# Fitting a nanobody to a bacterial acylphosphatase

A phenylalanine on a loop, just ahead of a helix, was the most distinctive residue of this site on a bacterial acylphosphatase. The binder was a nanobody of 117 residues. All structures and binding effects described here were computed, and none was measured.

Target sequence: MEMYQSHLIVSGRVQGVFYRASCQDVAVKYGLNGWVKNLSTGDVEVLVQGEKEQIEKLIEWCKKGPPNAKVSDVKIEWQEMSEEINGFSVR

Starting nanobody, numbered sequentially along the chain: EVQLVESGGGLVQPGGSLRLSCVGSGRTFSDLAHGWYRQAPGQEPEFLARIYNPTYTIYADSVKGRFTISRDLAKSTVYLQMDYLKPEDTAVYYCNALDDDVITLAWGQGTQVTVSS

Here is the predicted structure of the unmutated complex.
Amino acid sequence: MEMYQSHLIVSGRVQGVFYRASCQDVAVKYGLNGWVKNLSTGDVEVLVQGEKEQIEKLIEWCKKGPPNAKVSDVKIEWQEMSEEINGFSVR
Amino acid sequence: EVQLVESGGGLVQPGGSLRLSCVGSGRTFSDLAHGWYRQAPGQEPEFLARIYNPTYTIYADSVKGRFTISRDLAKSTVYLQMDYLKPEDTAVYYCNALDDDVITLAWGQGTQVTVSS
């Protein structure tokens, strides 16, 4: 089982709409590790580790977000694995 | 200040059903997200389901298709309908509430569910 890592920057109306909380719930559902946080720019940043197919499912979810979000862009960067993270947290 | 009180737990046979209730008080109930968790002795809490703004729901894979979260805003109550219960579902069930800054504002005291012949 091969582990992958992806770094996402989510833009739009994505703060104050339960984006981080729902992202964590979806990540946990897919068995993914990492974190999600709000940036001072108004964007949401995600670092996610796990099986590639499951990461791709999270990315597809991130393009829509929860109902009150209006996602305008998701910048995706696949990276080499950094130190393995246990669990998926909100920062 | 937010307070939550669970009820509806009990003893049920395998294959049976229960509906848990979580009654909230304090801060405006509709502004919060509400979740259900369970914890068996010696284990970490397990996320089961969360409901956001009135119909958006997320379920853990372990309970999808068997459990249904719902909410009655007029009664400030969130529900967990549990069907096709298995002995592995035996645990203390907790509800919580969190705000849009992902701060957990309250946990209930818990309600015991026991699935046994």

That phenylalanine, the target's Phe18, initially met the nanobody's Ala33, Tyr52, Leu98 and Asp100. The target helix offered Arg20 and Asp25 for salt bridges with the nanobody's Asp101 and Arg50, respectively, while another target loop presented Pro66, Pro67 and Asn68 near CDR2. Each mutant was built from, and compared with, the best design up to that point, called the reference. Every replacement was in the nanobody.

## CDR3 and the Phe18 loop

Asparagine in place of Asp100 ranked far worse. The CDR3 aspartate had rested against the target's Gly16 and Phe18, and the mutant could not be placed reliably on the target. Asparagine keeps nearly the same shape but lacks the negative charge, which suggested that the carboxylate mattered, even without a salt bridge of its own.

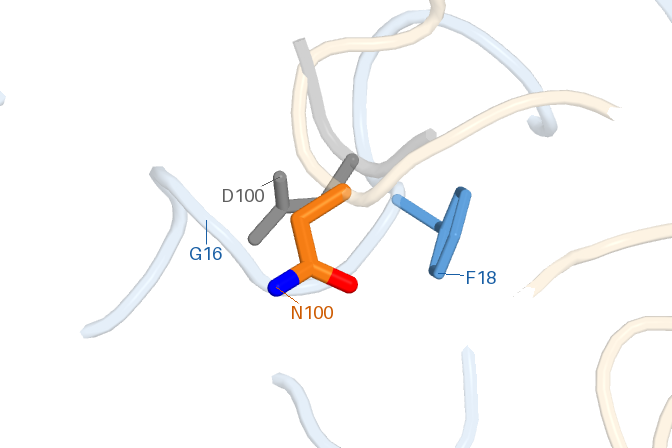
Asparagine in place of Asp100, overlaid on the reference pose near Gly16 and Phe18, with the old side chain gray, the new one orange and target residues blue. Throughout, dashed lines are the polar contacts of just the one model drawn; the discussion ignores those that don't recur across predictions.

With tyrosine in place of Leu98, the design was inferior by the score. Leucine had made a nonpolar contact with the target's Phe18, whereas the tyrosine mutant had no dependable binding geometry. Aromatic rings often pair well, but this larger, stiffer side chain may not have fitted the space.

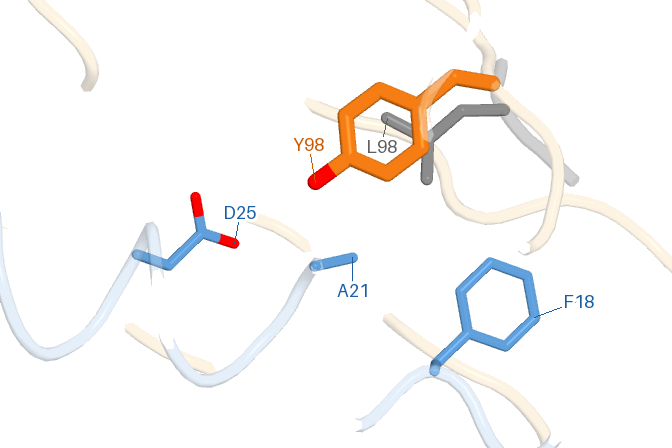
Tyrosine in place of Leu98, with the target's Phe18, Ala21 and Asp25.

A mutant combining tyrosine in place of Leu32, phenylalanine in place of Asn53 and glycine in place of Asp100 ranked far worse. Leu32 had only grazed the target's Phe18, and Asn53 its Asn68, while Asp100 had lain against Gly16 and Phe18. The new pose was uncertain, and this mutant could not separate the added rings from the lost aspartate.

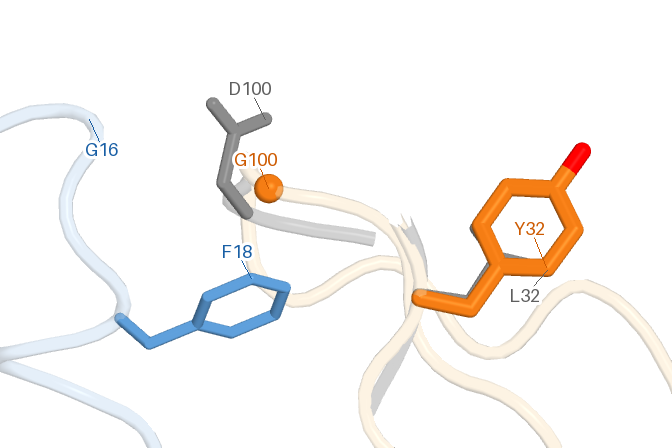
Glycine in place of Asp100 and tyrosine in place of Leu32, overlaid on the reference pose beside the target's Gly16 and Phe18.

## The CDR2 turn and the loops around it

Aspartate in place of Thr55 was predicted to stabilize the complex, and this mutant became the reference. Neither residue touched the target consistently, so contacts did not explain the gain. Aspartate is common in tight turns, and an effect on the shape of CDR2 was one possibility.

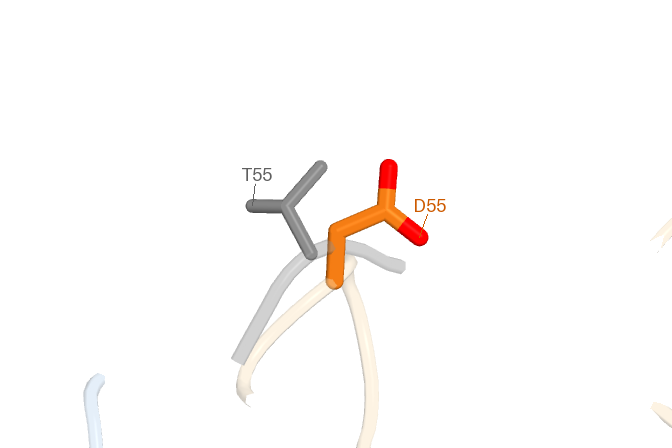
Aspartate in place of Thr55, with no target residue near enough to be drawn.

Glycine in place of Asp100, this time alone, was far inferior by the score. It removed the side chain that had leaned on the target's Phe18, and no trustworthy pose emerged. Since asparagine had also fared badly, the loop probably depended on the acidic group as well as on having the space filled.

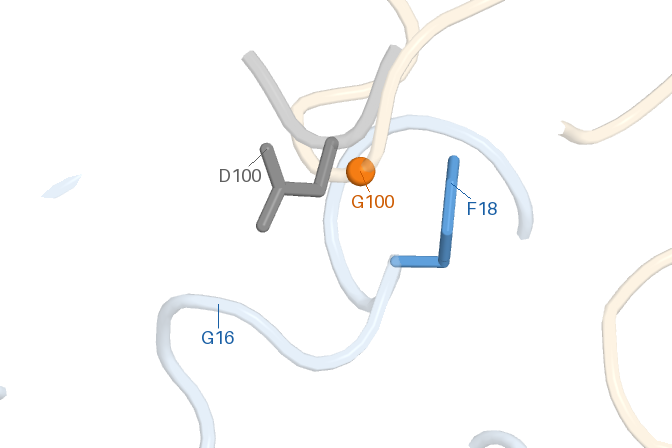
Glycine in place of Asp100, overlaid on the reference pose next to the target's Gly16 and Phe18.

Glutamate in place of Pro54 ranked far better and was carried forward along with Asp55. Both residues lay against the target's Pro67, so no new contact accounted for the size of the gain. Proline restricts the backbone and lacks an amide hydrogen, and removing it may have let CDR2 settle more comfortably.

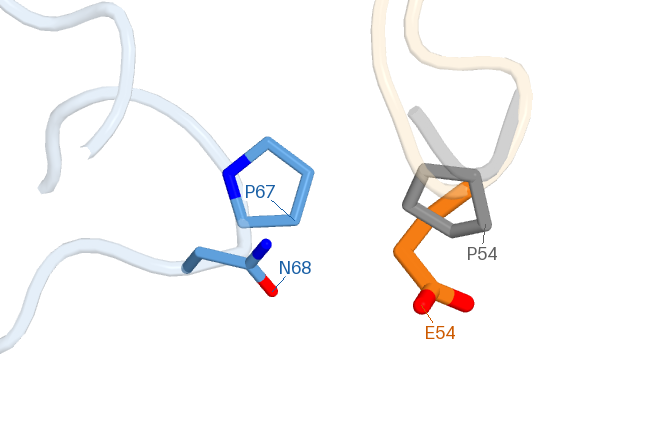
Glutamate in place of Pro54, with the target's Pro67 and Asn68.

Aspartate in place of both Tyr52 and Tyr56, together with asparagine in place of Asp100, was predicted to destabilize the complex greatly. Tyr52 had covered the target's Phe18, Ala21 and Ser22, hydrogen bonding to Asp25 and to the backbone of Ala21 and Ser22. Tyr56 had lain on the target's Pro66 and Pro67 and hydrogen bonded to Trp61. Short, charged aspartates are poor substitutes for such rings, but the unresolved pose could not be blamed on them specifically, because Asn100 had been damaging alone.

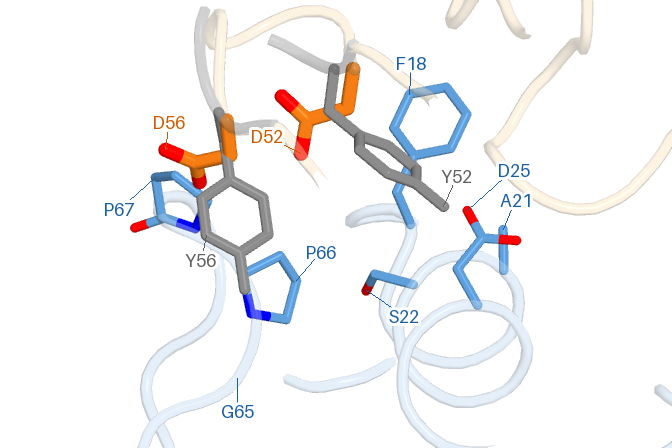
Aspartates in place of Tyr52 and Tyr56, overlaid on the reference pose, with target residues including Phe18, Asp25, Pro66 and Pro67.

Proline in place of Asp31, arginine in place of Tyr52 and histidine in place of Tyr56 together ranked far worse. Asp31 had merely brushed the target's Phe18, but both tyrosines had combined packing with hydrogen bonds, and the mutant's placement was unreliable. Flexible arginine and shorter histidine probably could not reproduce that fit, although the proline might also have distorted CDR1.

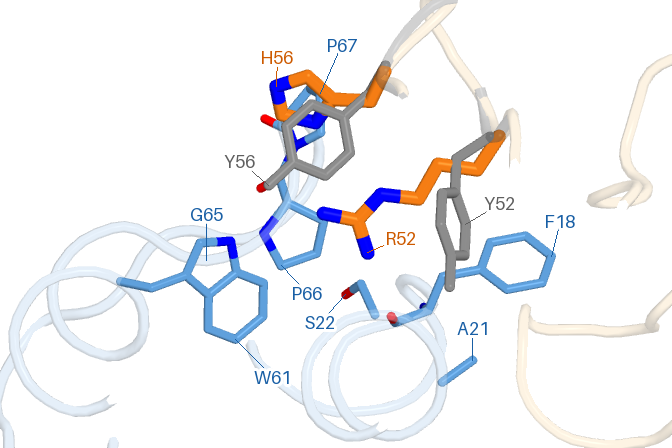
Arginine in place of Tyr52 and histidine in place of Tyr56, overlaid on the reference pose, with target residues including Phe18, Ser22, Trp61 and Pro67.

Aspartate in place of Asn53 left the score essentially unchanged, and the reference kept its asparagine. That residue had made glancing contact with the target's Phe18, Pro67 and Asn68, whereas aspartate sat against Phe18 and hydrogen bonded to Asn68. The cost of drawing a charge out of water may have cancelled the benefit, a reminder that an added hydrogen bond need not improve a design.

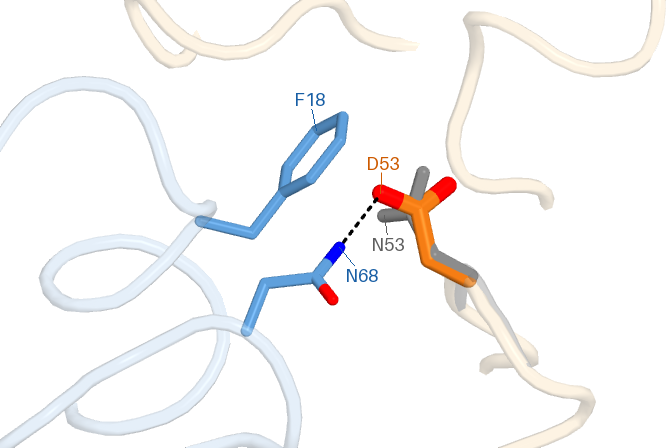
Aspartate in place of Asn53, with the target's Phe18 and Asn68.

## The helix around Asp25

Asparagine in place of Arg50 was predicted to destabilize the complex severely. Arginine had packed against the target's Asp25 and formed a salt bridge with it, where asparagine offered only a hydrogen bond. The nanobody's Tyr52 also lost its bond to the Ser22 backbone, and Ile58 lost contact with the target's Val26. A new hydrogen bond from the Asp100 backbone to the target's Arg20 did not compensate. The long, positive side chain apparently both matched Asp25 and helped seat its neighbours.

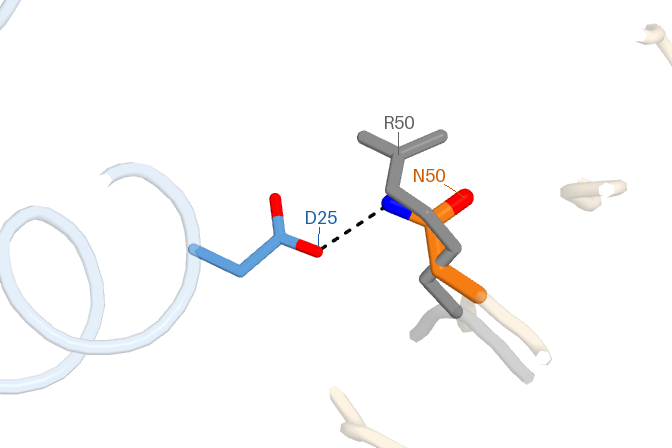
Asparagine in place of Arg50, with the target's Asp25.

Valine in place of Ile58 proved far inferior by the score. Isoleucine had spanned the target's Ser22, Asp25 and Val26, while valine, shorter by a methyl group, no longer reached Ser22. So large a penalty for so small a change pointed to a close fit against the helix.

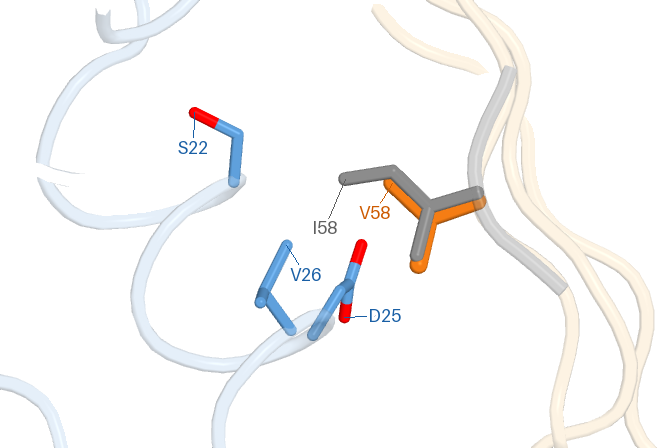
Valine in place of Ile58, with the target's Ser22, Asp25 and Val26.

Leucine in place of Ile58 also ranked far worse. It kept the target's Ser22 and Val26 but lost Asp25, and the nanobody's Tyr52 lost its hydrogen bonds to the backbone of Ala21 and Ser22. Glu54 shifted from the target's Pro67 to Asn68, and the Asp100 backbone gained a bond to Arg20. Valine shares isoleucine's branching and leucine its volume, so the position seemed to need both.

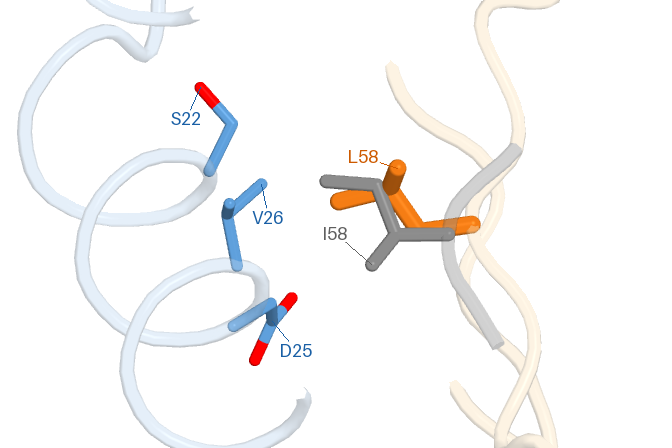
Leucine in place of Ile58, with the target's Ser22, Asp25 and Val26.

## CDR1 and the flanks of CDR2

Glutamine in place of Leu32, leucine in place of Ala33 and alanine in place of Tyr52 were together predicted to destabilize the complex greatly. All the original residues had met the target's Phe18, Leu32 only faintly, and the mutant yielded no credible pose. Losing the tyrosine's ring and hydrogen bonds was a plausible cause, as was crowding at position 33.

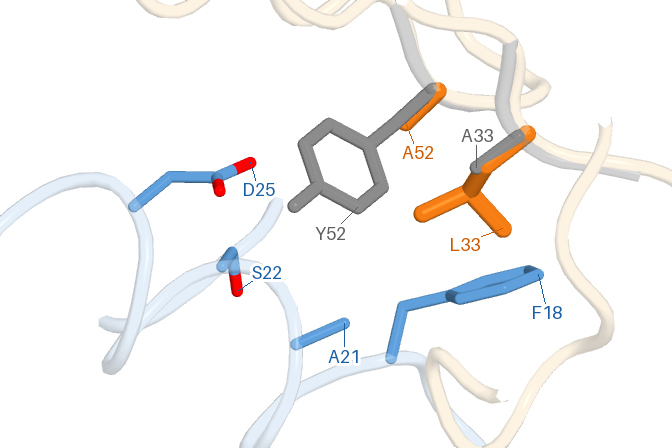
Alanine in place of Tyr52 and leucine in place of Ala33, overlaid on the reference pose with the target's Phe18, Ala21, Ser22 and Asp25.

With glycine in place of Asp31, the nanobody ranked worse. Either residue only skimmed the target's Phe18, but in the mutant Glu54 lost its contact with the target's Pro67. Glycine's flexibility may have loosened CDR1 and disturbed the neighbouring loop.

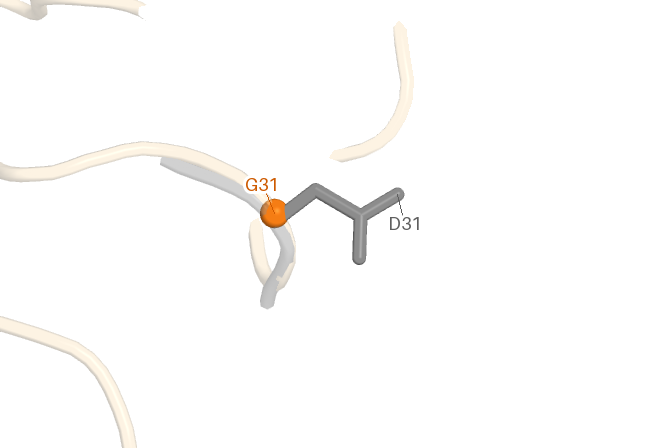
Glycine in place of Asp31, with no target residue close enough to be shown.

A mutant with valine in place of both Tyr52 and Asn53 and glutamine in place of Tyr59 was far inferior by the score. Asn53 had been marginal to the interface, and Tyr59 had scarcely reached the target's Lys29. No pose was well supported. The likeliest cause, though it was not isolated, was the loss of Tyr52, since valine cannot supply its hydrogen bonds to the helix.

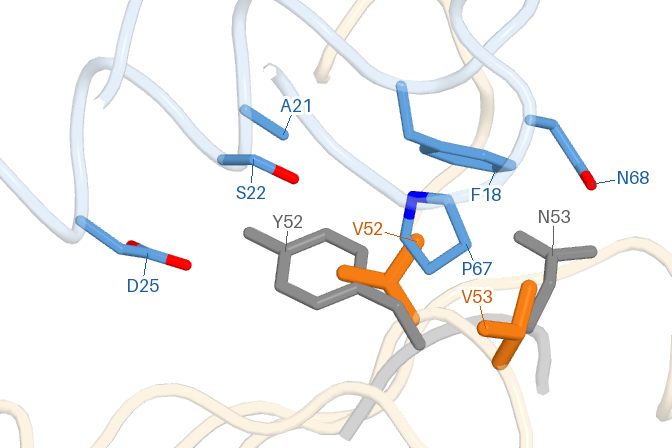
Valines in place of Tyr52 and Asn53, with target residues including Phe18, Ser22, Asp25 and Asn68.

Valine in place of Ile58, phenylalanine in place of Tyr59 and asparagine in place of Asp100 jointly ranked far worse. Ile58 had gripped the target helix and Asp100 the Phe18 loop, and the mutant's position on the target was left in doubt. Val58 and Asn100 had each been costly alone, so little could be learned about removing the peripheral Tyr59 hydroxyl.

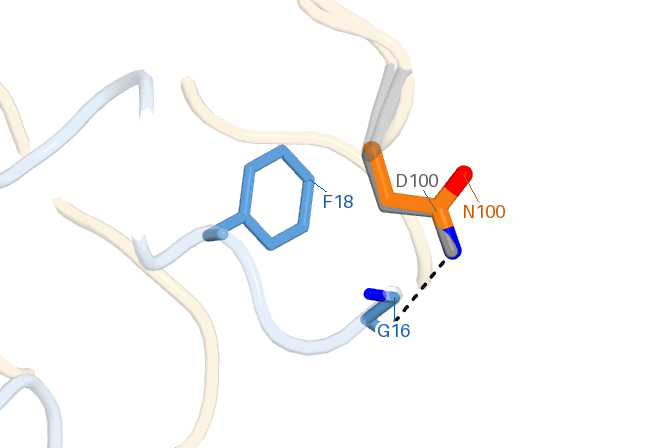
Asparagine in place of Asp100, with the target's Gly16 and Phe18.

Phenylalanine in place of Ala33 was predicted to destabilize the complex sharply. Alanine's methyl group had sat directly against the target's Phe18, and with a ring there the nanobody found no convincing pose. The small residue had probably been leaving room for the target's own ring.

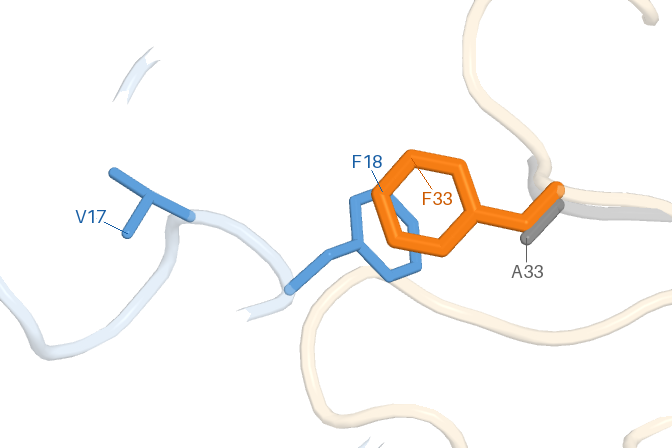
Phenylalanine in place of Ala33, overlaid on the reference pose beside the target's Val17 and Phe18.

Threonine in place of Glu54, lysine in place of Tyr59 and isoleucine in place of Leu98 were together superior by the score, and became the reference. Position 54 still rested on the target's Pro67, position 59 still grazed Lys29, and position 98 touched Phe18 and Ala21 lightly, as it had in the preceding reference. The nanobody's Lys64, however, no longer lay close to the target's Lys29. Relief of that like-charge repulsion may have helped, but no single replacement could be credited.

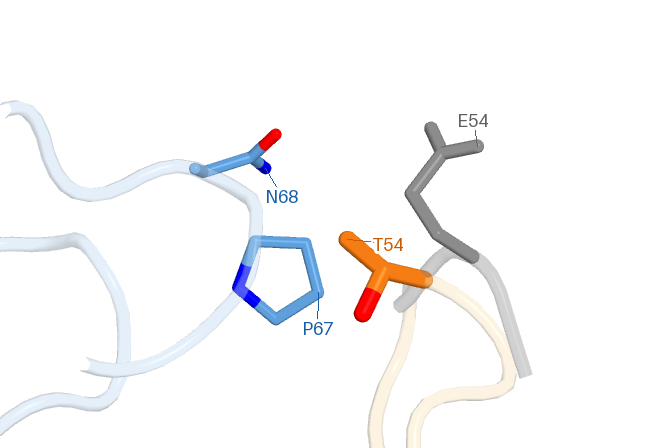
Threonine in place of Glu54, with the target's Pro67 and Asn68.

## The interface as a whole

That mutant was the best design overall. It carried Thr54, Asp55, Lys59 and Ile98, ranked far better than the starting nanobody, and had a confidently predicted interface.

Final nanobody: EVQLVESGGGLVQPGGSLRLSCVGSGRTFSDLAHGWYRQAPGQEPEFLARIYNTDYTIKADSVKGRFTISRDLAKSTVYLQMDYLKPEDTAVYYCNAIDDDVITLAWGQGTQVTVSS

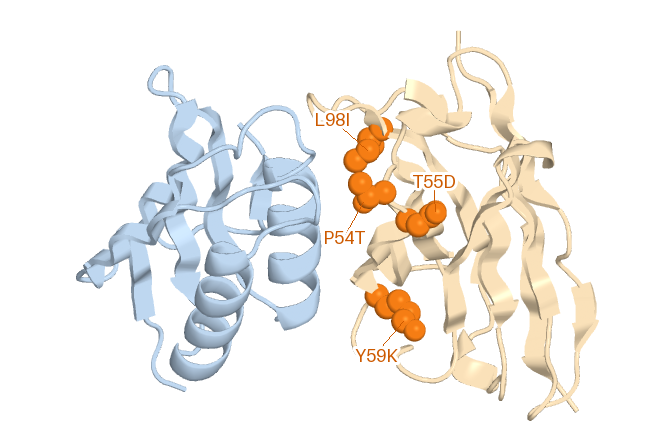
The whole final complex, with the target pale blue, the nanobody pale orange and the side chains that differ from the start as orange spheres.

Against the target helix, the predictions favored a long, positive Arg50 opposite Asp25 and specifically isoleucine at nanobody position 58. Around the target's Phe18, they favored a small Ala33, an acidic Asp100 and an aliphatic residue at 98. Tyr52 and Tyr56 supplied both rings and hydrogen bonds, and every mutant lacking either fared badly, although neither was changed alone. The nanobody's Asp101, paired with the target's Arg20, and Val102, against Arg20, Ala21 and Val90, persisted but were never varied.

The predicted gains came at the edges, with aspartate at nanobody position 55 and glutamate or threonine instead of proline at 54. Keeping Lys64 away from the target's Lys29 may also have helped. The predictions argued against new aromatic bulk at 33 or 98, glycine at 31, removal of the charge at 50 or 100, and even conservative replacements at 58.